Designing a minibinder against a VapC family toxin

The target is a VapC family toxin from a type II toxin-antitoxin system of the Terrabacteria group. Its binding site combines a largely hydrophobic helix face and the loop that follows it with neighbouring strands, where nonpolar side chains lie beside polar and acidic ones.

Target sequence: MAFYYVDSSALVKRYIRETGSAWVVSLFDPTLNNDVLISAITGVEIVAAIIRRGRGPSISTTDATAACFQFRSDLQSDYQVVELTDSIINSAMALAETYALRGYDAVQLATGCAINDLCTSNSLPPLTFVSADNELNAAAASEGLIVENPNSYP

Starting binder, 64 residues: MSKEEKIAYYKAETAKYVKKAKAAEAKLAKDPGSEELKRLVRSLKYIAARYLMGLVNVIIINPN

Modelled complex:
């Protein structure tokens, strides 16, 4: 019963078995009633990541296609998808200047900060920002977010 | 309901159940072994979280 904002670097672990996958999958246990939020750009990033890995040695093309199908299904039921508003984009530009983030990372951070601000201003527990990217996580911690890195788990 | 009416509704309901959860937590602090109070605190926090997701949806997810 917690709010998680999940960056693409962490969410891909739900669809491709690697370090931290079991921990990421555990967030979706229906008995926990967690809310998982992602950016609208995350959909493109996950499909691209899965397909590109299907062209490499780690998973087959058939498995990559099945994973994309599962992800598209999960988009309808498991994720709260946050649109790219002007406010989020402007915030992302400022964060990119401050932390030298890549554009998509700045959008992920801006989105997480916007949601966290609503949580804390309504006296609810802060959201947990979930990402496997060390530079993004350092920026998130500097912005005062609670951070979890799936790579810290088996 | 209008966007403004939805925001006011979700803010009010969130605040209401946050207040109820805090009161239940204060009671639990005085009786920390109470399974009934533990369940009540958990339930009230869950309800508050549902209304906050309504607010997040209106302001951030679907801002139109």

Nothing here comes from an experiment: the structures and the changes in binding are all computed predictions.

The binder's second helix supplies most of the starting interface. Its Y46 lies against target M1 and N33, its R50 forms a salt bridge with target D35, and its A49, L52 and M53 gather around target F3. Further along, binder V56, I59 and I60 meet the target helix at L118, and binder I61 and P63 follow the target from V81 to T85. From the first helix, T14 and V18 reach target N122 and L124, respectively. Each trial modifies the best design so far, called the parent sequence, and is judged against it.

Trial 1 makes the replacement T14Q in the first helix, where threonine rests against target N122. The variant ranks lower and is dropped. It has no reliable bound pose, so it is only a guess that the longer polar side chain fits poorly beside this part of the target.

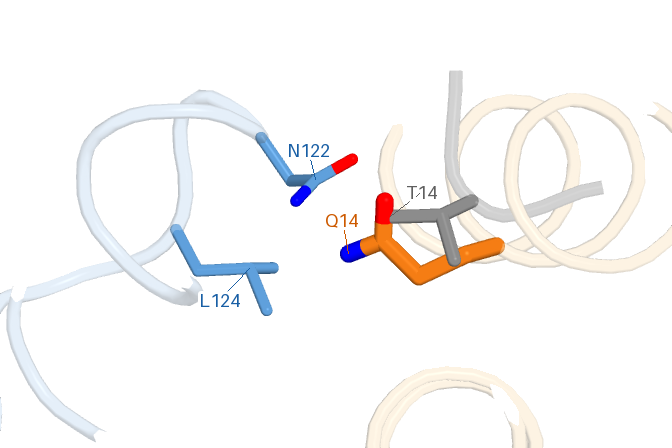
T14Q near target N122 and L124, with the old side chain in gray, the new one in orange and target residues in blue. The close-ups each come from a single predicted structure, whose polar contacts are dashed; the discussion ignores those that don't recur across predictions.

Trial 2 tries A49N, at a second-helix alanine that touches target F3. Predicted affinity is higher, and N49 enters the parent sequence. The asparagine still lies against F3. Its larger side chain may cover the ring better while leaving the amide near solvent, but no new contact explains the gain.

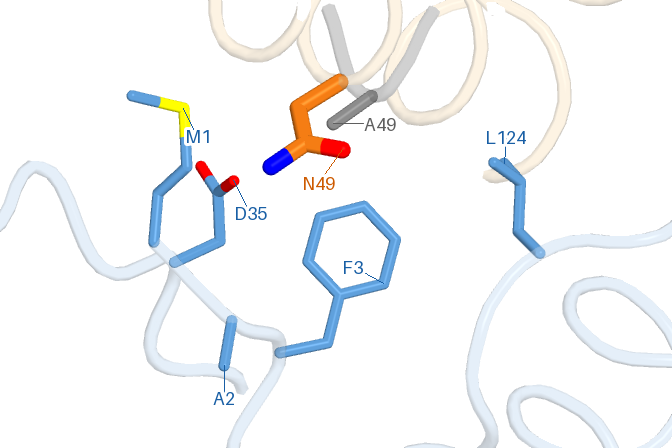
A49N with target M1, A2, F3, D35 and L124.

In trial 3, M53I replaces a second-helix methionine that reaches target F3, L37 and Q80. This design is expected to be a much weaker binder, so methionine stays. The variant cannot be placed on the target with confidence. Isoleucine branches close to the backbone and, in this parent at least, may be unable to follow the surface as flexible methionine does.

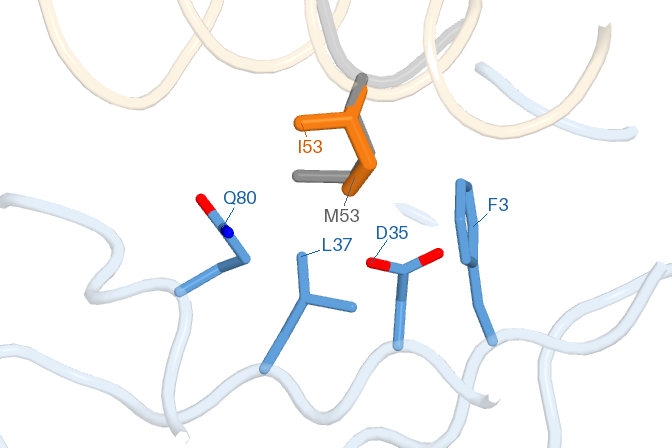
M53I with target F3, D35, L37 and Q80.

Trial 4 is K22R, at a first-helix lysine with no persistent target contact. The variant ranks far lower and is discarded. No dependable complex emerges, and since the positive charge is preserved and the lysine held nothing steadily, the contacts do not explain the loss.

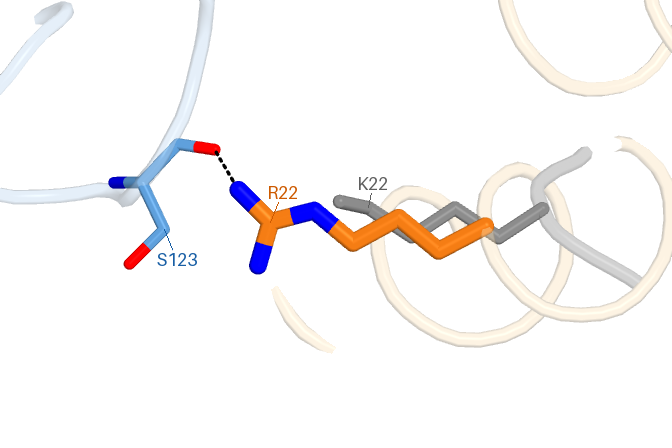
K22R near target S123.

Trial 5 introduces K11T, also in the first helix, where the lysine just grazes target N122. Predicted affinity is much lower, and K11 is retained. The variant's pose is uncertain. Threonine is a poorer helix former than lysine, so the cost could lie in the binder's own fold.

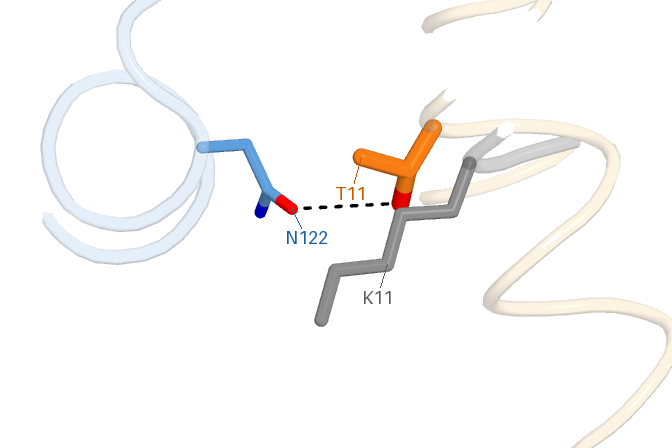
K11T near target N122.

Trial 6 moves to the binder's terminal loop with P63Q, replacing a proline that sits against target T85. The design ranks lower and is set aside. It lacks a well-defined binding mode; perhaps proline's restricted backbone helps hold the tail along the target.

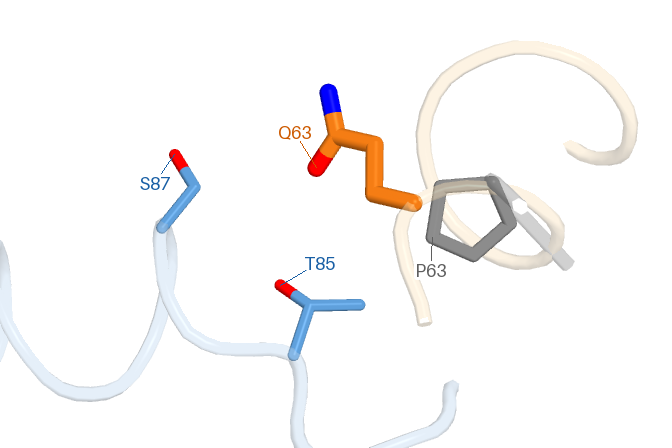
P63Q, with the variant laid onto the earlier design's pose, near target T85 and S87.

Trial 7 changes the adjacent loop residue, N62F, where asparagine brushes target E83. A far weaker binder is expected, and the parent sequence stands. Again there is no trustworthy pose to inspect. An aromatic ring may be a poor substitute for a small polar group beside an acidic residue.

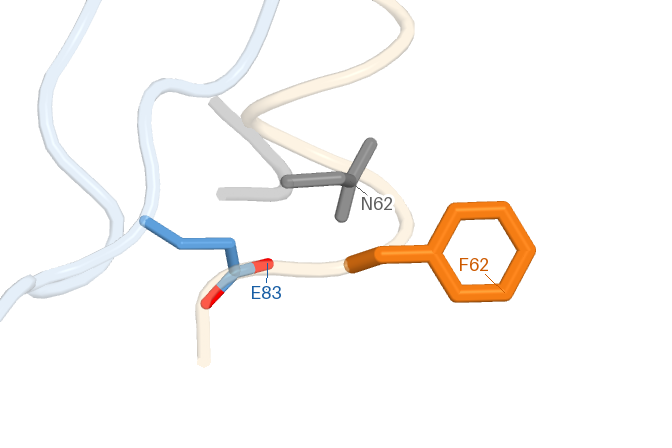
N62F near target E83.

Trial 8 makes L52F in the second helix, where leucine lies among target F3, C119 and L124. Predicted affinity is much higher, and F52 joins N49 in the parent sequence. The phenylalanine keeps those partners and also reaches target L118 and N122. Nearby, binder I60 trades target I115 for V82, binder I61 gains target Q80, and binder V56 loosens from target L118. The larger ring probably fills the hydrophobic space between the target's strand and helix more completely.

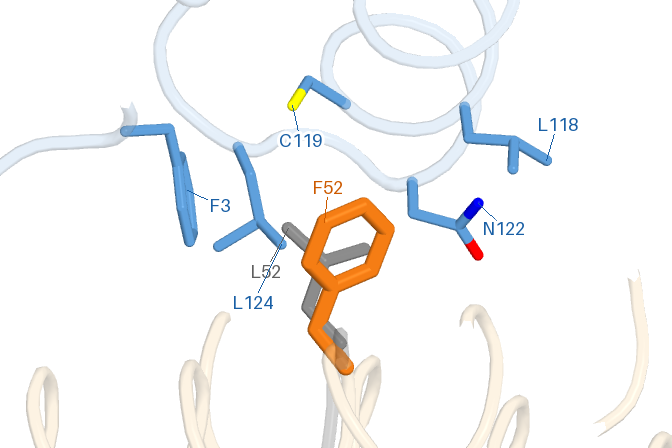
L52F with target F3, L118, C119, N122 and L124.

Trial 9 combines V18S + V56I. In the first helix V18 presses against target L124, while in the second V56 only skims target L37, I115 and L118. The pair ranks far lower, and neither is kept. Binder I56 now nestles against target I115, but S18 makes only glancing contact with target N122 and L124. Binder T14 settles on target L124, while binder I60 loses target L118 and binder I61 loses target Q80. Losing the nonpolar valine at 18 is a plausible cause, though this trial cannot separate the two replacements.

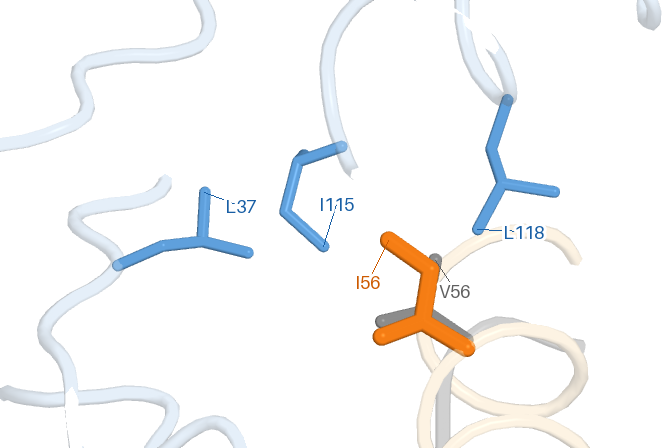
V56I with target L37, I115 and L118.

Trial 10 repeats M53I, now in the parent sequence carrying F52, where the methionine lies against target D35 and Q80. Predicted affinity is about the same, and M53 remains. Isoleucine keeps both partners. The replacement that was so costly in trial 3 is thus tolerated after L52F, possibly because the ring anchors the helix well enough that less depends on its neighbour.

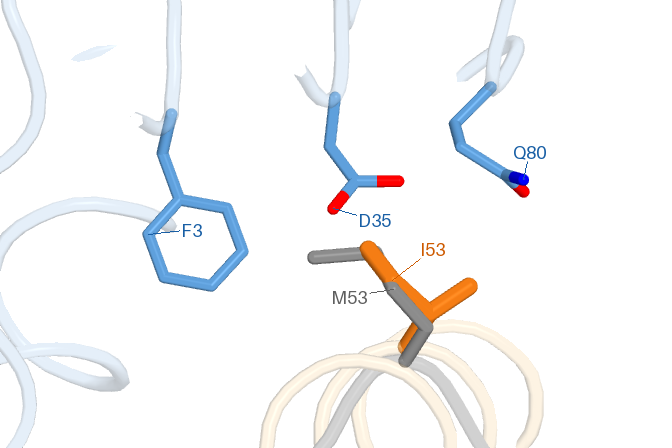
M53I with target F3, D35 and Q80.

In trial 11, Y46F removes the hydroxyl from the second-helix tyrosine that leans on target M1 and N33. The variant ranks about level with the parent sequence, which keeps Y46. Phenylalanine meets the same residues, suggesting that the ring does the work and the hydroxyl adds little.

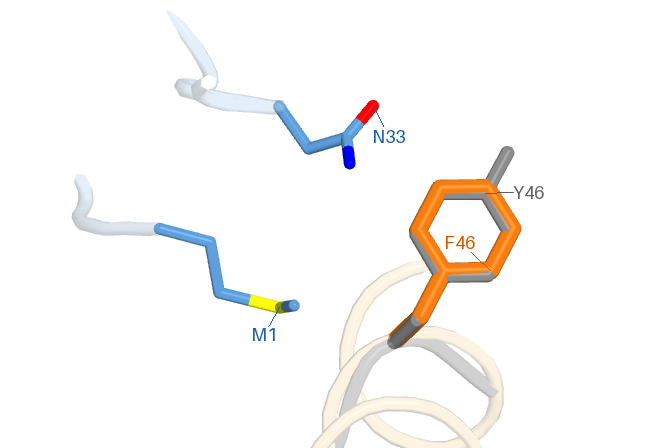
Y46F with target M1 and N33.

Trial 12 tries I59H near the end of the second helix, where isoleucine now has only a light touch on target L118. The design is expected to bind about as well as before and is not adopted. Histidine sits more fully against L118, and binder K11 gains a hydrogen bond to target N122, but binder I61 leaves target Q80, V81 and V82. These gains and losses may simply cancel.

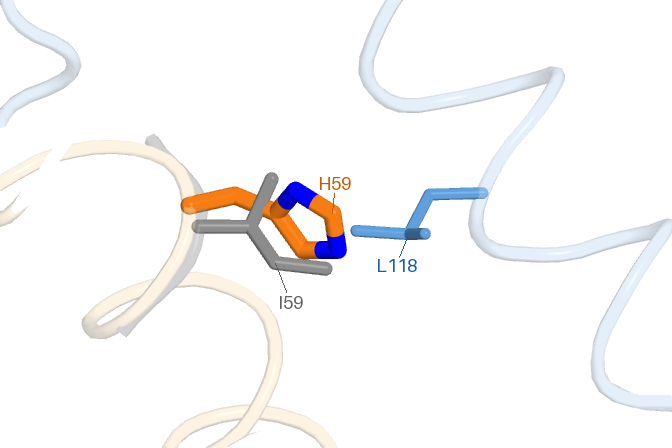
I59H beside target L118.

Trial 13 makes V18T, exchanging a methyl for a hydroxyl on the valine that contacts target L124. Predicted affinity is far lower, so valine stays. Threonine only grazes target S123 and L124. As in trial 9, binder T14 moves against target L124 and binder I60 loses target L118. Because valine and threonine are so close in shape, polarity is the likely problem: a hydroxyl gives up water without finding a partner on a leucine side chain.

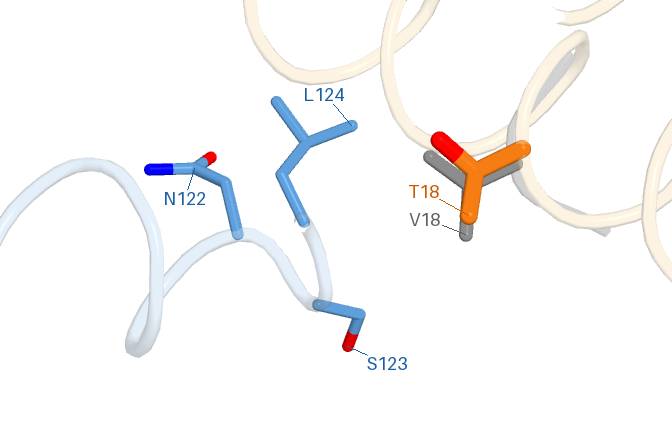
V18T with target N122, S123 and L124.

Trial 14 puts V18R at the same contact with target L124. It ranks much lower and is rejected. No convincing bound arrangement is found. A long, charged side chain probably suits this nonpolar contact no better than the small polar serine and threonine do.

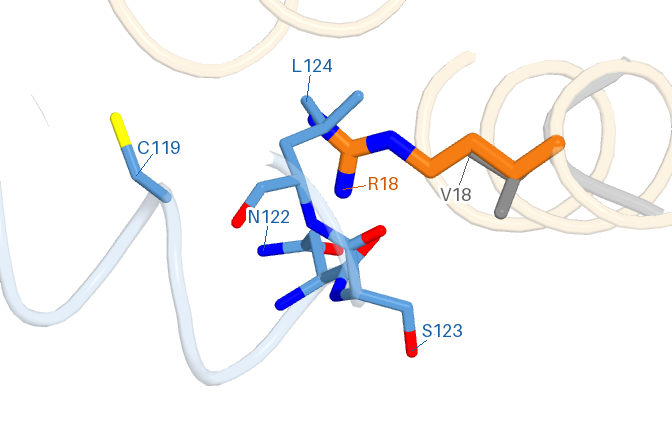
V18R, with the variant laid onto the earlier design's pose, near target C119, N122, S123 and L124.

Trial 15 is Y46S, at the tyrosine lying against target M1 and N33. The result is expected to be a much weaker binder, and Y46 is kept. Serine scarcely reaches M1 and no longer meets N33, while binder I61 loses target Q80. Given that phenylalanine is tolerated, the missing bulk of the ring is the likeliest explanation.

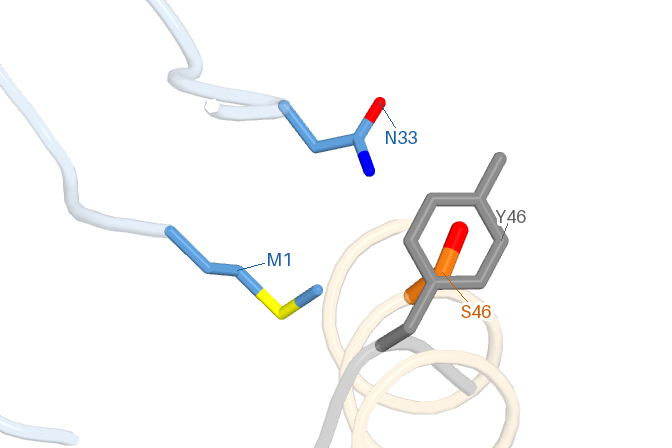
Y46S with target M1 and N33.

Trial 16 pairs T14I + V56A. In the parent sequence, T14 lightly touches target N122 and L124, and V56 skims target L37, I115 and L118. Predicted affinity is higher, and both replacements are carried forward. Binder I14 rests on target L124, while A56 just brushes target L118. Binder L55 gains target L118, binder I60 returns from target V82 to I115, and binder I61 gives up target Q80 but forms a main-chain hydrogen bond with the backbone of target E83. Binder F52 loses target N122. Isoleucine may offer L124 a nonpolar surface that glutamine could not, and alanine may let the second helix settle differently, but neither is tested alone, so the gain belongs to the pair.

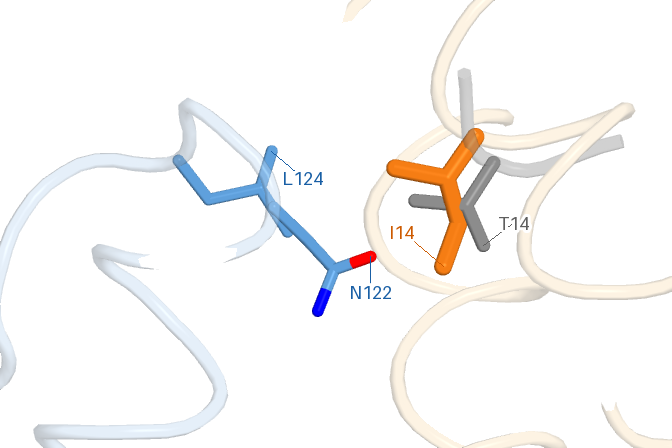
T14I with target N122 and L124.

Trial 17 combines Y46S + P63Y, replacing the tyrosine against target M1 and N33 and the proline against target T85. The variant ranks far lower, leaving the parent sequence unchanged. Binder S46 keeps only target M1, and Y63 finds no lasting partner. Binder V18 loses target L124, and binder I60 shifts from target A114 and L118 to V82. Both positions have proved sensitive on their own, so each replacement may contribute, in unknown proportion.

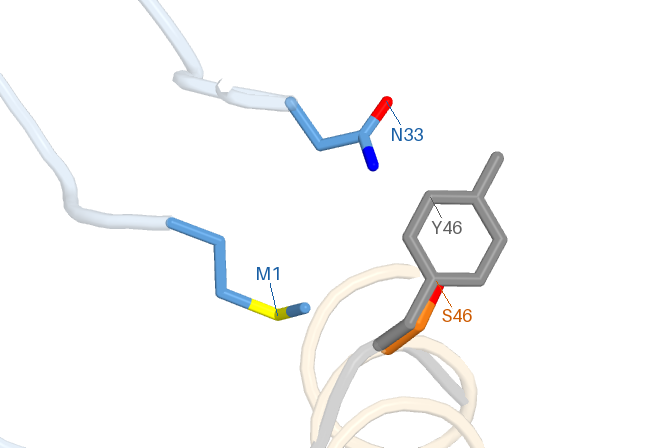
Y46S beside target M1 and N33.

The best design overall is the one from trial 16, carrying T14I + A49N + L52F + V56A. It ranks far higher than the starting binder, and its interface is predicted with confidence.

Final binder: MSKEEKIAYYKAEIAKYVKKAKAAEAKLAKDPGSEELKRLVRSLKYIANRYFMGLANVIIINPN

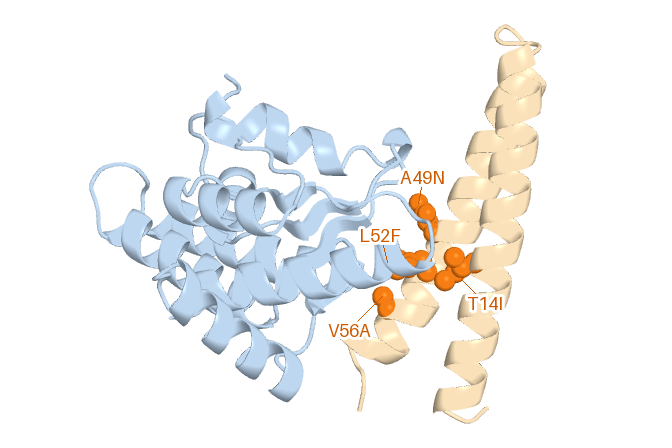
The whole final complex, with the target in pale blue, the binder in pale orange and the side chains that differ from the start as orange spheres.

Against this target, the predictions favor a binder that covers the hydrophobic surface formed by target F3, L118, C119 and L124. Phenylalanine at binder position 52 spans that surface and gives the largest gain. Beside it, asparagine is preferred to alanine at binder position 49, and position 53 accepts methionine or, with F52 present, isoleucine. Target L124 is best met by nonpolar side chains: valine at binder position 18 and isoleucine at 14, the latter favored in combination with alanine at 56. Binder position 46 does well with an aromatic ring, tyrosine or phenylalanine, against target M1 and N33, and proline at binder position 63 suits target T85.

The modelled interface also includes binder R50 paired with target D35, binder L55 and I60 on the target helix, and the backbone bond from binder I61 to target E83, though none of these positions is varied. The predictions disfavor polar or charged residues at binder position 18, serine at 46, glutamine at 14 and loss of the proline at 63. They also penalize K11T, K22R and N62F, all tried before F52 was present, so a binder residue that makes little contact with the target is not necessarily free to change.